The target is the bacterial flagellar protein FlgN.

Target sequence: MSDALVDKLLESFDELDRCIAVTKEVLGNKKGVPEDVVSRVNQYSDIVSKQRSLAEELRSHITGQNWSEVARHVKLINGLSTMIRDDAQAILSGAYNTVSSEKAEELLS

Starting nanobody, numbered sequentially along the chain: QVQLVETGGGLVQPGGSLRLSCTASGFTFSSYFMTWYRQAPGKQRELVAVINSSGDNTNYTDSVRGRFTISRDNTKNMVYLQMNSLKPEDTAVYYCNVLSGDSWGQGTQVTVSS

The predicted pose of the binder on its target:
Amino acid sequence: MSDALVDKLLESFDELDRCIAVTKEVLGNKKGVPEDVVSRVNQYSDIVSKQRSLAEELRSHITGQNWSEVARHVKLINGLSTMIRDDAQAILSGAYNTVSSEKAEELLS
Amino acid sequence: QVQLVETGGGLVQPGGSLRLSCTASGFTFSSYFMTWYRQAPGKQRELVAVINSSGDNTNYTDSVRGRFTISRDNTKNMVYLQMNSLKPEDTAVYYCNVLSGDSWGQGTQVTVSS
């Protein structure tokens, strides 16, 4: 039962990895993308790796019934996911002057 | 050769304000999410605030939300933490870093006491 929380978080990281992959693919199909934008998107995978580490730490906290630490870790993990999705959406929808908002939103949904 | 230098700490009365600064070097600062952490005596280091690469999105731990503001200046490779309505519970050494960073600065001491 306690592993269900961690499994749910790991599923959300898989979804986030797919969002990152879509963002990279859209940028790869566009010409003139600045290198700093590419670098920003490439770092999201490092953030997701940190999120996975935090989720693995939750197993100890759940076993030890440290529920305040569990809640704190979950909030941190979910906040990071939201920031990545918002950043990717902003990059796709307006940063390059030619990306359609509707197409970007469809790819990120 | 990541280097992080935190400044701006000090002793302040409850209800007071401080502004912390962090100078970063050794990496492409403008490409990274930056964070402030704090570590109170006898406690583990905890995340306080996160700011995205461009500086237009932020998140905070619940205990500081509405009182602290993280910001950045990518032209100067600097991150800031504006701390208002300080409480004794905010007493800690404050550090900046990237989320996955293994290199730490010395931090800056914030002490809130009457």

All structures and outcomes described here come from computation, and no affinity has been measured.

## Variant 1: V50→R

Binder V50, in CDR2, rests against target L80 and M83. With V50→R, predicted affinity is much lower, and no reliable binding pose emerges. A long, charged side chain may be difficult to fit against this nonpolar patch, at least with the present neighbors. The starting design remains the reference, the best design so far.

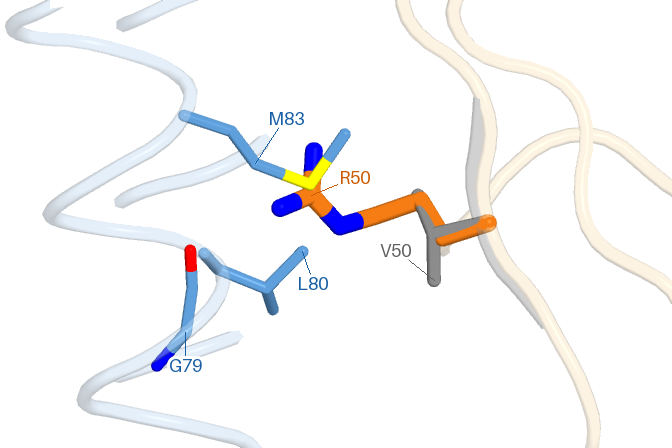
V50→R is overlaid on the reference pose near target G79, L80 and M83, with the old side chain gray, the new one orange and target residues blue. Throughout, dashed lines are the polar contacts of just the one model drawn; the description keeps to bonds found in a majority of the models.

## Variant 2: L99→D

In CDR3, binder L99 lies against target I47 and L80. The replacement L99→D is predicted to destabilize the complex severely. The variant has no dependable pose, probably because a carboxylate gives up the hydrophobic contact and is costly to bury between aliphatic side chains.

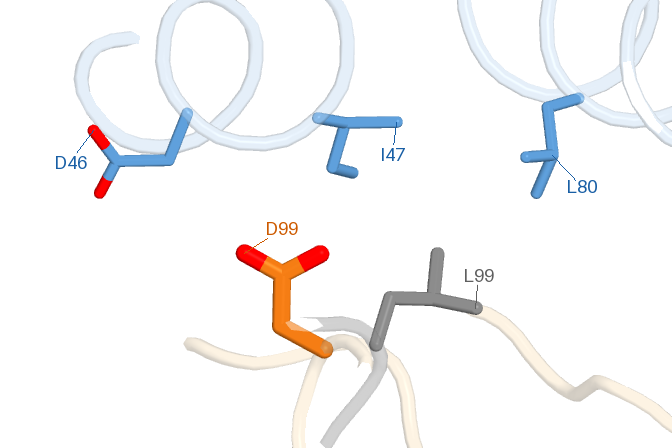
L99→D is overlaid on the reference pose beside target D46, I47 and L80.

## Variant 3: S31→D

Binder S31, in CDR1, makes a backbone hydrogen bond to target Q43. The predicted effect of S31→D is strongly negative, and the binder's placement becomes uncertain. Aspartate retains the backbone groups, so its side chain is the likely cause, perhaps through repulsion from nearby target D36.

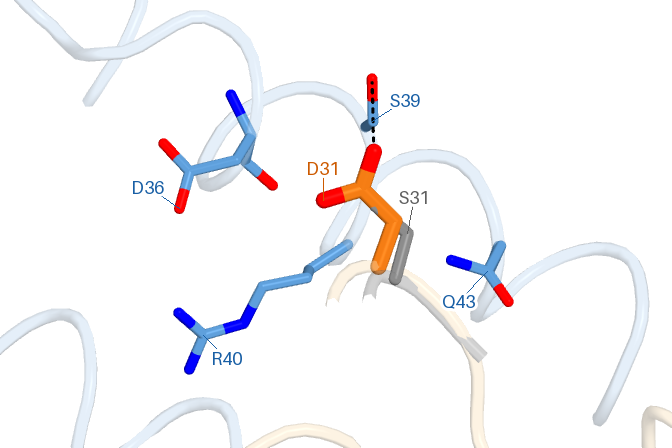
S31→D is shown with target D36, S39, R40 and Q43.

## Variant 4: Y32→R

The next CDR1 residue, Y32, leans on target Q43. Y32→R is predicted to be harmless, though no improvement. Arginine keeps the contact and adds a hydrogen bond to Q43, as does binder S53. Exposed hydrogen bonds often gain little because they displace bonds to water, which may explain the tie. The reference keeps Y32.

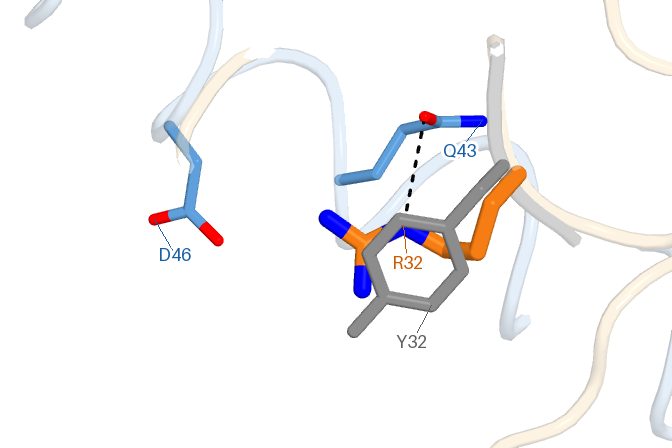
Y32→R is shown near target Q43 and D46.

## Variant 5: L99→S

L99→S puts a small polar residue in place of the leucine that touches target I47 and L80. This is expected to hurt badly, and no trustworthy pose is found. Serine is uncharged, so losing leucine's nonpolar bulk appears to be damaging in itself.

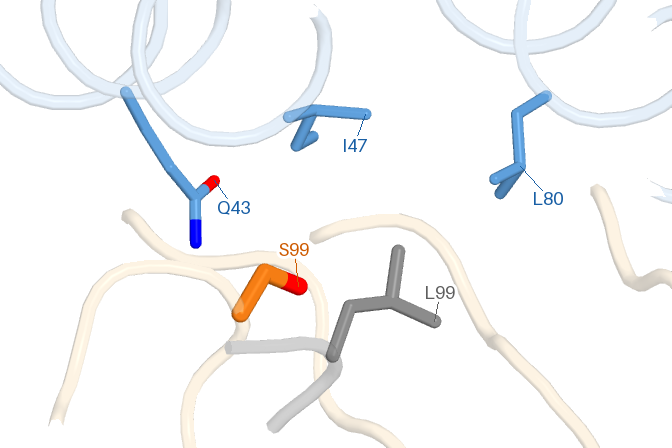
L99→S is shown with target Q43, I47 and L80.

## Variant 6: S30→R, S31→G, F33→H

This variant combines S30→R, S31→G and F33→H in CDR1. In the reference, S30 grazes target R40, S31 bonds to target Q43, and F33 sits against target Y44, I47 and M83. Predicted affinity is far lower, with no settled pose. A more polar ring at 33, a flexible glycine at 31 and a positive charge near R40 could each contribute, but their effects cannot be separated.

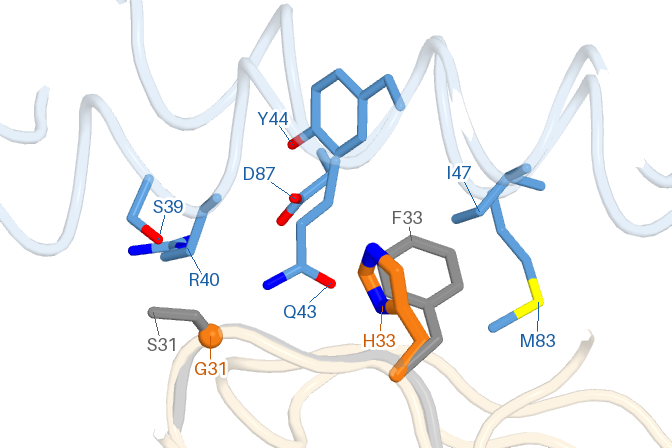
F33→H and S31→G are overlaid on the reference pose near target R40, Q43, Y44, I47 and M83.

## Variant 7: S30→Y, S31→D, L99→R

S30→Y and S31→D alter the binder serines next to target R40 and Q43, while L99→R alters the leucine against target I47 and L80. Together they are predicted to be very harmful, and the pose is unresolved. S31→D already has a large predicted cost alone, and arginine at 99 probably suits the nonpolar surface poorly. Little can be learned about Y30.

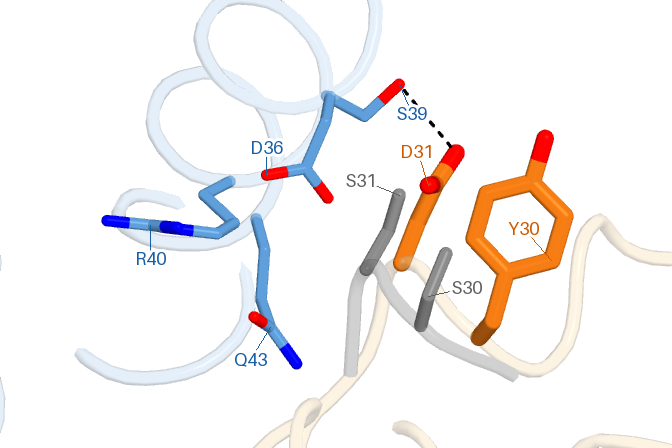
S31→D and S30→Y are shown with target D36, S39, R40 and Q43.

## Variant 8: S100→T

Binder S100, in CDR3, has no consistent contact with the target. S100→T is predicted to stabilize the complex. Threonine reaches target D46 and I47, and its extra methyl group plausibly extends the nonpolar contact beside binder L99 while adding little bulk. This variant becomes the reference.

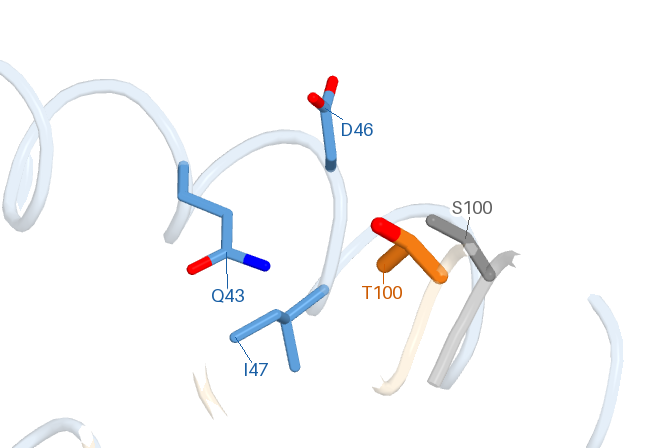
S100→T is shown with target Q43, D46 and I47.

## Variant 9: T100→H

T100→H exchanges the threonine touching target D46 and I47 for an imidazole ring. The predicted effect is negative and large, and no credible pose remains. Considered with serine and threonine, histidine suggests that this position has room for only a compact side chain. T100 stays.

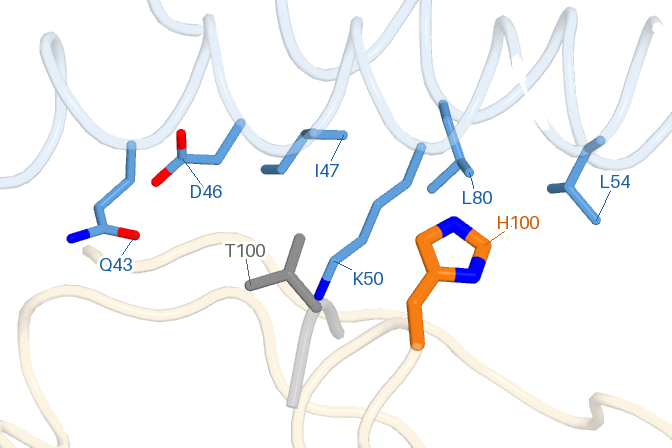
T100→H is shown among target Q43, D46, I47, K50, L54 and L80.

## Variant 10: N59→D

Binder N59, in CDR2, brushes target K75, G79, L80 and M83. With N59→D, predicted affinity is lower. Aspartate keeps only faint contact with G79 and M83 and forms no salt bridge to K75. The likely cost is an unpaired charge beside a largely nonpolar surface.

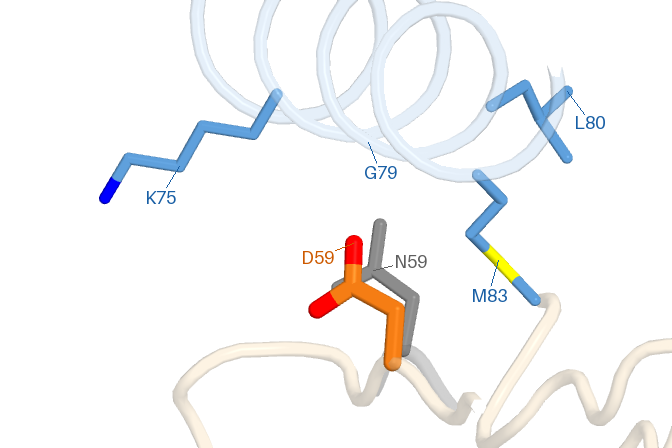
N59→D is shown with target K75, G79, L80 and M83.

## Variant 11: S31→K, F33→L, N57→S

The replacements are S31→K, F33→L and N57→S. In the current reference, binder S31 touches target S39, and binder N57 hydrogen-bonds to target D86. Binder F33 contacts target Y44, I47, M83 and D87, with its backbone bonded to Q43. The combination is expected to hurt greatly and yields no reliable pose. Leucine may cover the patch less fully than phenylalanine, or lysine may fit poorly near target R40, but neither is tested alone.

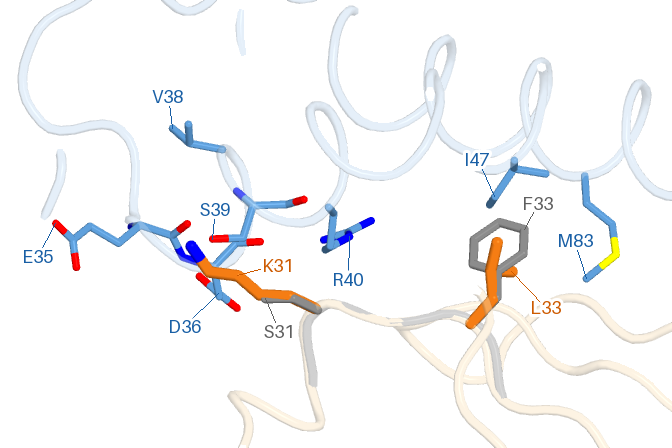
F33→L and S31→K are overlaid on the reference pose near target D36, S39, R40, I47 and M83.

## Variant 12: I51→L

Binder I51, in CDR2, makes only glancing contact with target M83. The predicted effect of I51→L is neutral. Leucine is equally marginal, while binder N59 gains contact with target G79 and binder S31 loses contact with target S39. Exchanging similar side chains at this peripheral site seems to matter little, and I51 is retained.

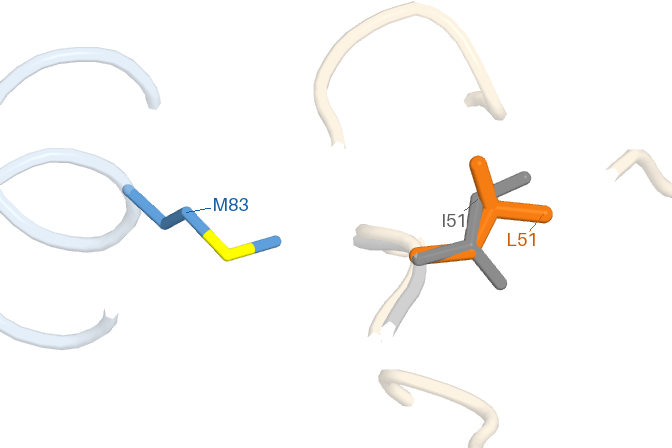
I51→L is shown beside target M83.

## Variant 13: S31→F, F33→H, L99→I

S31→F enlarges the binder residue next to target S39, F33→H changes the ring against target Y44, I47 and M83, and L99→I reshapes the side chain against target I47 and L80. The set is predicted to destabilize the complex greatly, leaving the pose undetermined. Crowding at 31 and poorer hydrophobic contact at 33 and 99 are all possible causes.

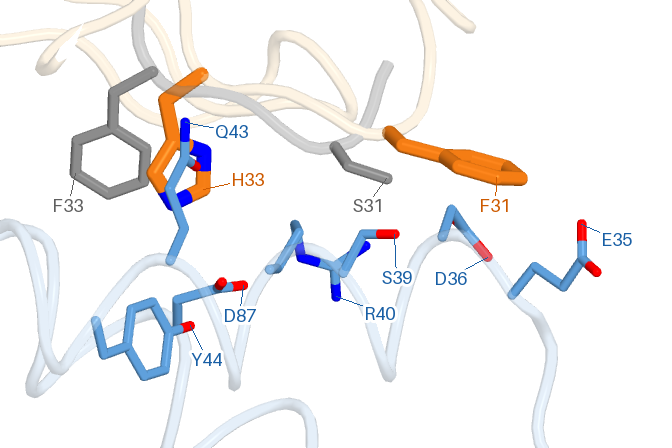
F33→H and S31→F are shown near target D36, S39, R40, Q43, Y44 and D87.

## Variant 14: S31→V, V50→R, N57→S

This variant carries S31→V, V50→R and N57→S. In the reference, these binder positions touch target S39, M83 and D86, respectively. The combination is predicted to be helpful and becomes the new reference.

V31 contacts target D36, S39 and R40 and makes a backbone hydrogen bond to Q43. R50 lies along target L80 and M83, presumably using its aliphatic stem. S57 preserves the hydrogen bond to target D86 while fitting against it and M83, and binder N52 also meets M83.

No single replacement can take the credit. V50→R alone is predicted to be very harmful in the starting design, so its effect evidently depends on context. The smaller residue at 57 may make room for it, although V31 and T100 also differ from that background.

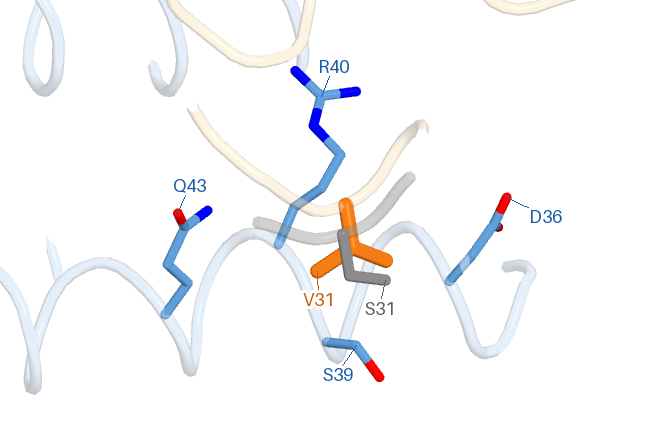
S31→V is shown with target D36, S39, R40 and Q43.

## Variant 15: Y32→W, F33→S, R50→K

Y32→W, F33→S and R50→K are made together. Binder Y32 touches target Q43, and binder R50 touches target L80 and M83. Binder F33 now spans target Q43, Y44, I47, M83, I84 and D87. Predicted affinity falls sharply, and the binder cannot be placed with confidence. Removing such a well-embedded ring is a plausible cause, though the other replacements may share responsibility.

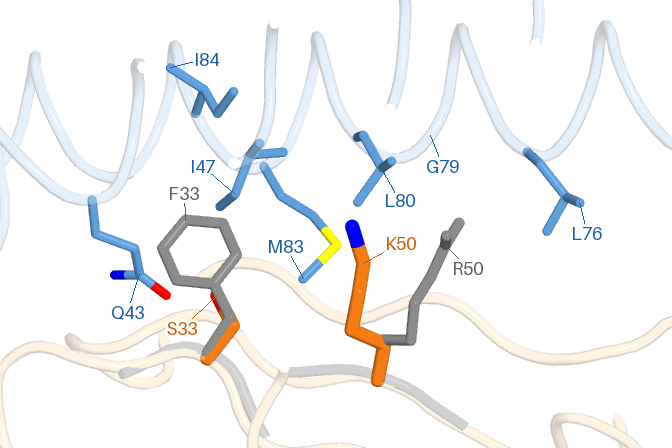
F33→S and R50→K are overlaid on the reference pose near target Q43, I47, L76, L80, M83 and I84.

## Variant 16: G101→S

Binder G101, in CDR3, makes no persistent target contact. G101→S is predicted to be very harmful, with no dependable pose. Contacts do not explain this result. Glycine may permit a backbone conformation that positions binder L99 and T100.

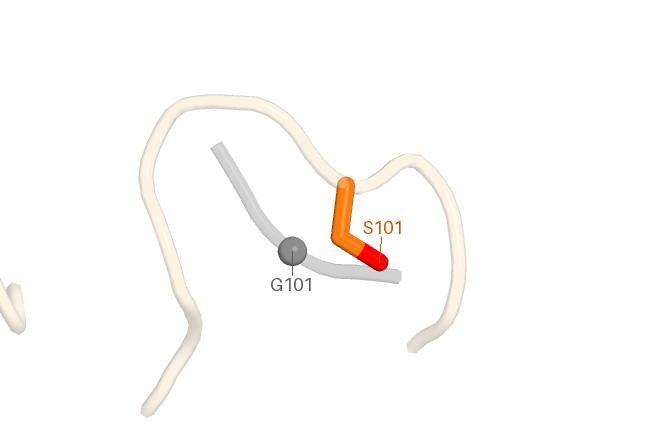
G101→S is shown with no target residue close enough to draw.

## Variant 17: L99→I

L99→I, now made alone, changes the binder leucine that touches target K50 and L80 in this reference. The predicted effect is negative. Isoleucine contacts target I47 instead, binder N52 and S57 lose contact with target M83, and the hydrogen bond from S57 to target D86 disappears. Branching closer to the backbone may shift the whole binder, so shape seems to matter here as well as hydrophobicity. L99 stays.

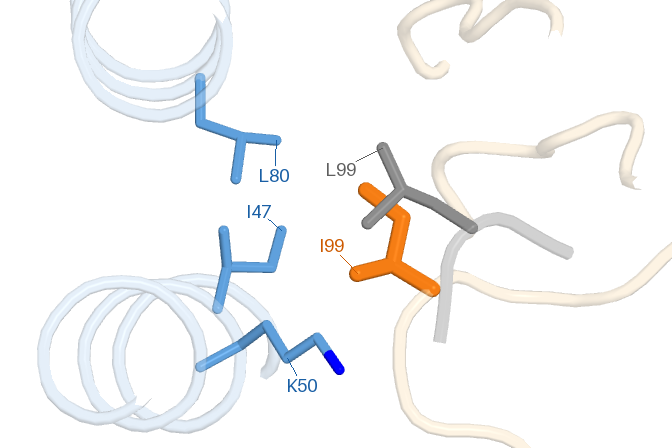
L99→I is shown with target I47, K50 and L80.

## Variant 18: F29→V

Binder F29, in CDR1, has no stable contact with the target. With F29→V, predicted affinity is higher. Valine makes no stable contact either, so the gain has no direct explanation at the interface. A smaller side chain may change how the loop presents binder V31 and F33. The replacement is kept.

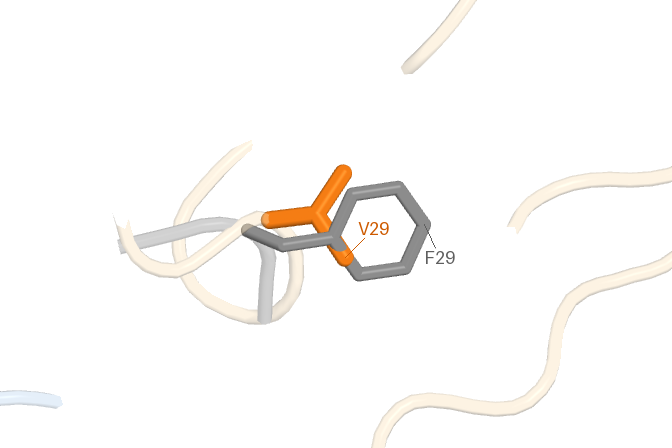
F29→V is shown with no target residue within drawing range.

## The resulting design

Variant 18 is the best design overall, carrying F29→V, S31→V, V50→R, N57→S and S100→T. Its predicted affinity is much higher than that of the starting design, although confidence in the modelled interface is only moderate.

Final sequence: QVQLVETGGGLVQPGGSLRLSCTASGFTVSVYFMTWYRQAPGKQRELVARINSSGDSTNYTDSVRGRFTISRDNTKNMVYLQMNSLKPEDTAVYYCNVLTGDSWGQGTQVTVSS

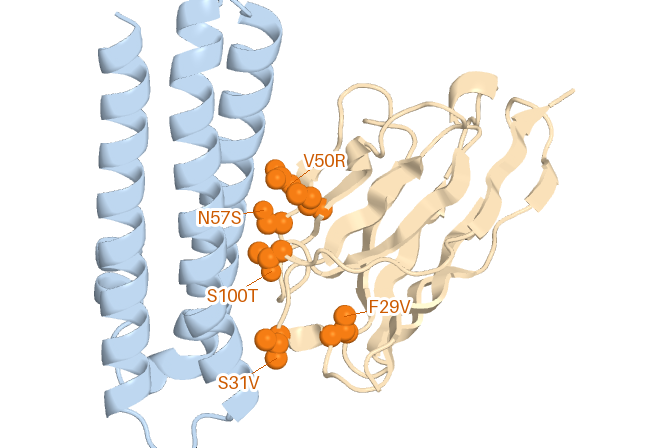
The final complex is shown with the target pale blue, the binder pale orange and the side chains that differ from the start as orange spheres.

## What the predictions favor

The predictions favor nonpolar coverage of the helical FlgN surface formed by Y44, I47, L80, M83 and I84. Binder F33 and L99 provide much of it. Leucine is preferred at 99, even over isoleucine. Every variant that replaces F33 fares poorly, though always alongside other replacements. Binder R50 covers target L80 and M83 and hydrogen-bonds to the backbone of L76, but it is favored only in the design that also has V31, S57 and T100.

Around this core, compact side chains are favored: valine at binder 31 near target D36 and S39, serine at 57 bonded to target D86, and threonine at 100, although its contacts are not evident in the final model. The backbones of binder V31 and F33 bond to target Q43, binder N52, S53 and S54 engage target D87, and framework D62 forms a salt bridge with target K75. Away from the interface, valine at 29 and glycine at 101 are preferred.

The predictions argue against aspartate at binder 31, 59 or 99, a small polar residue at 99, and histidine at 100. Binder D56 remains close to the like charge of target D86, a possible repulsion that no variant tests.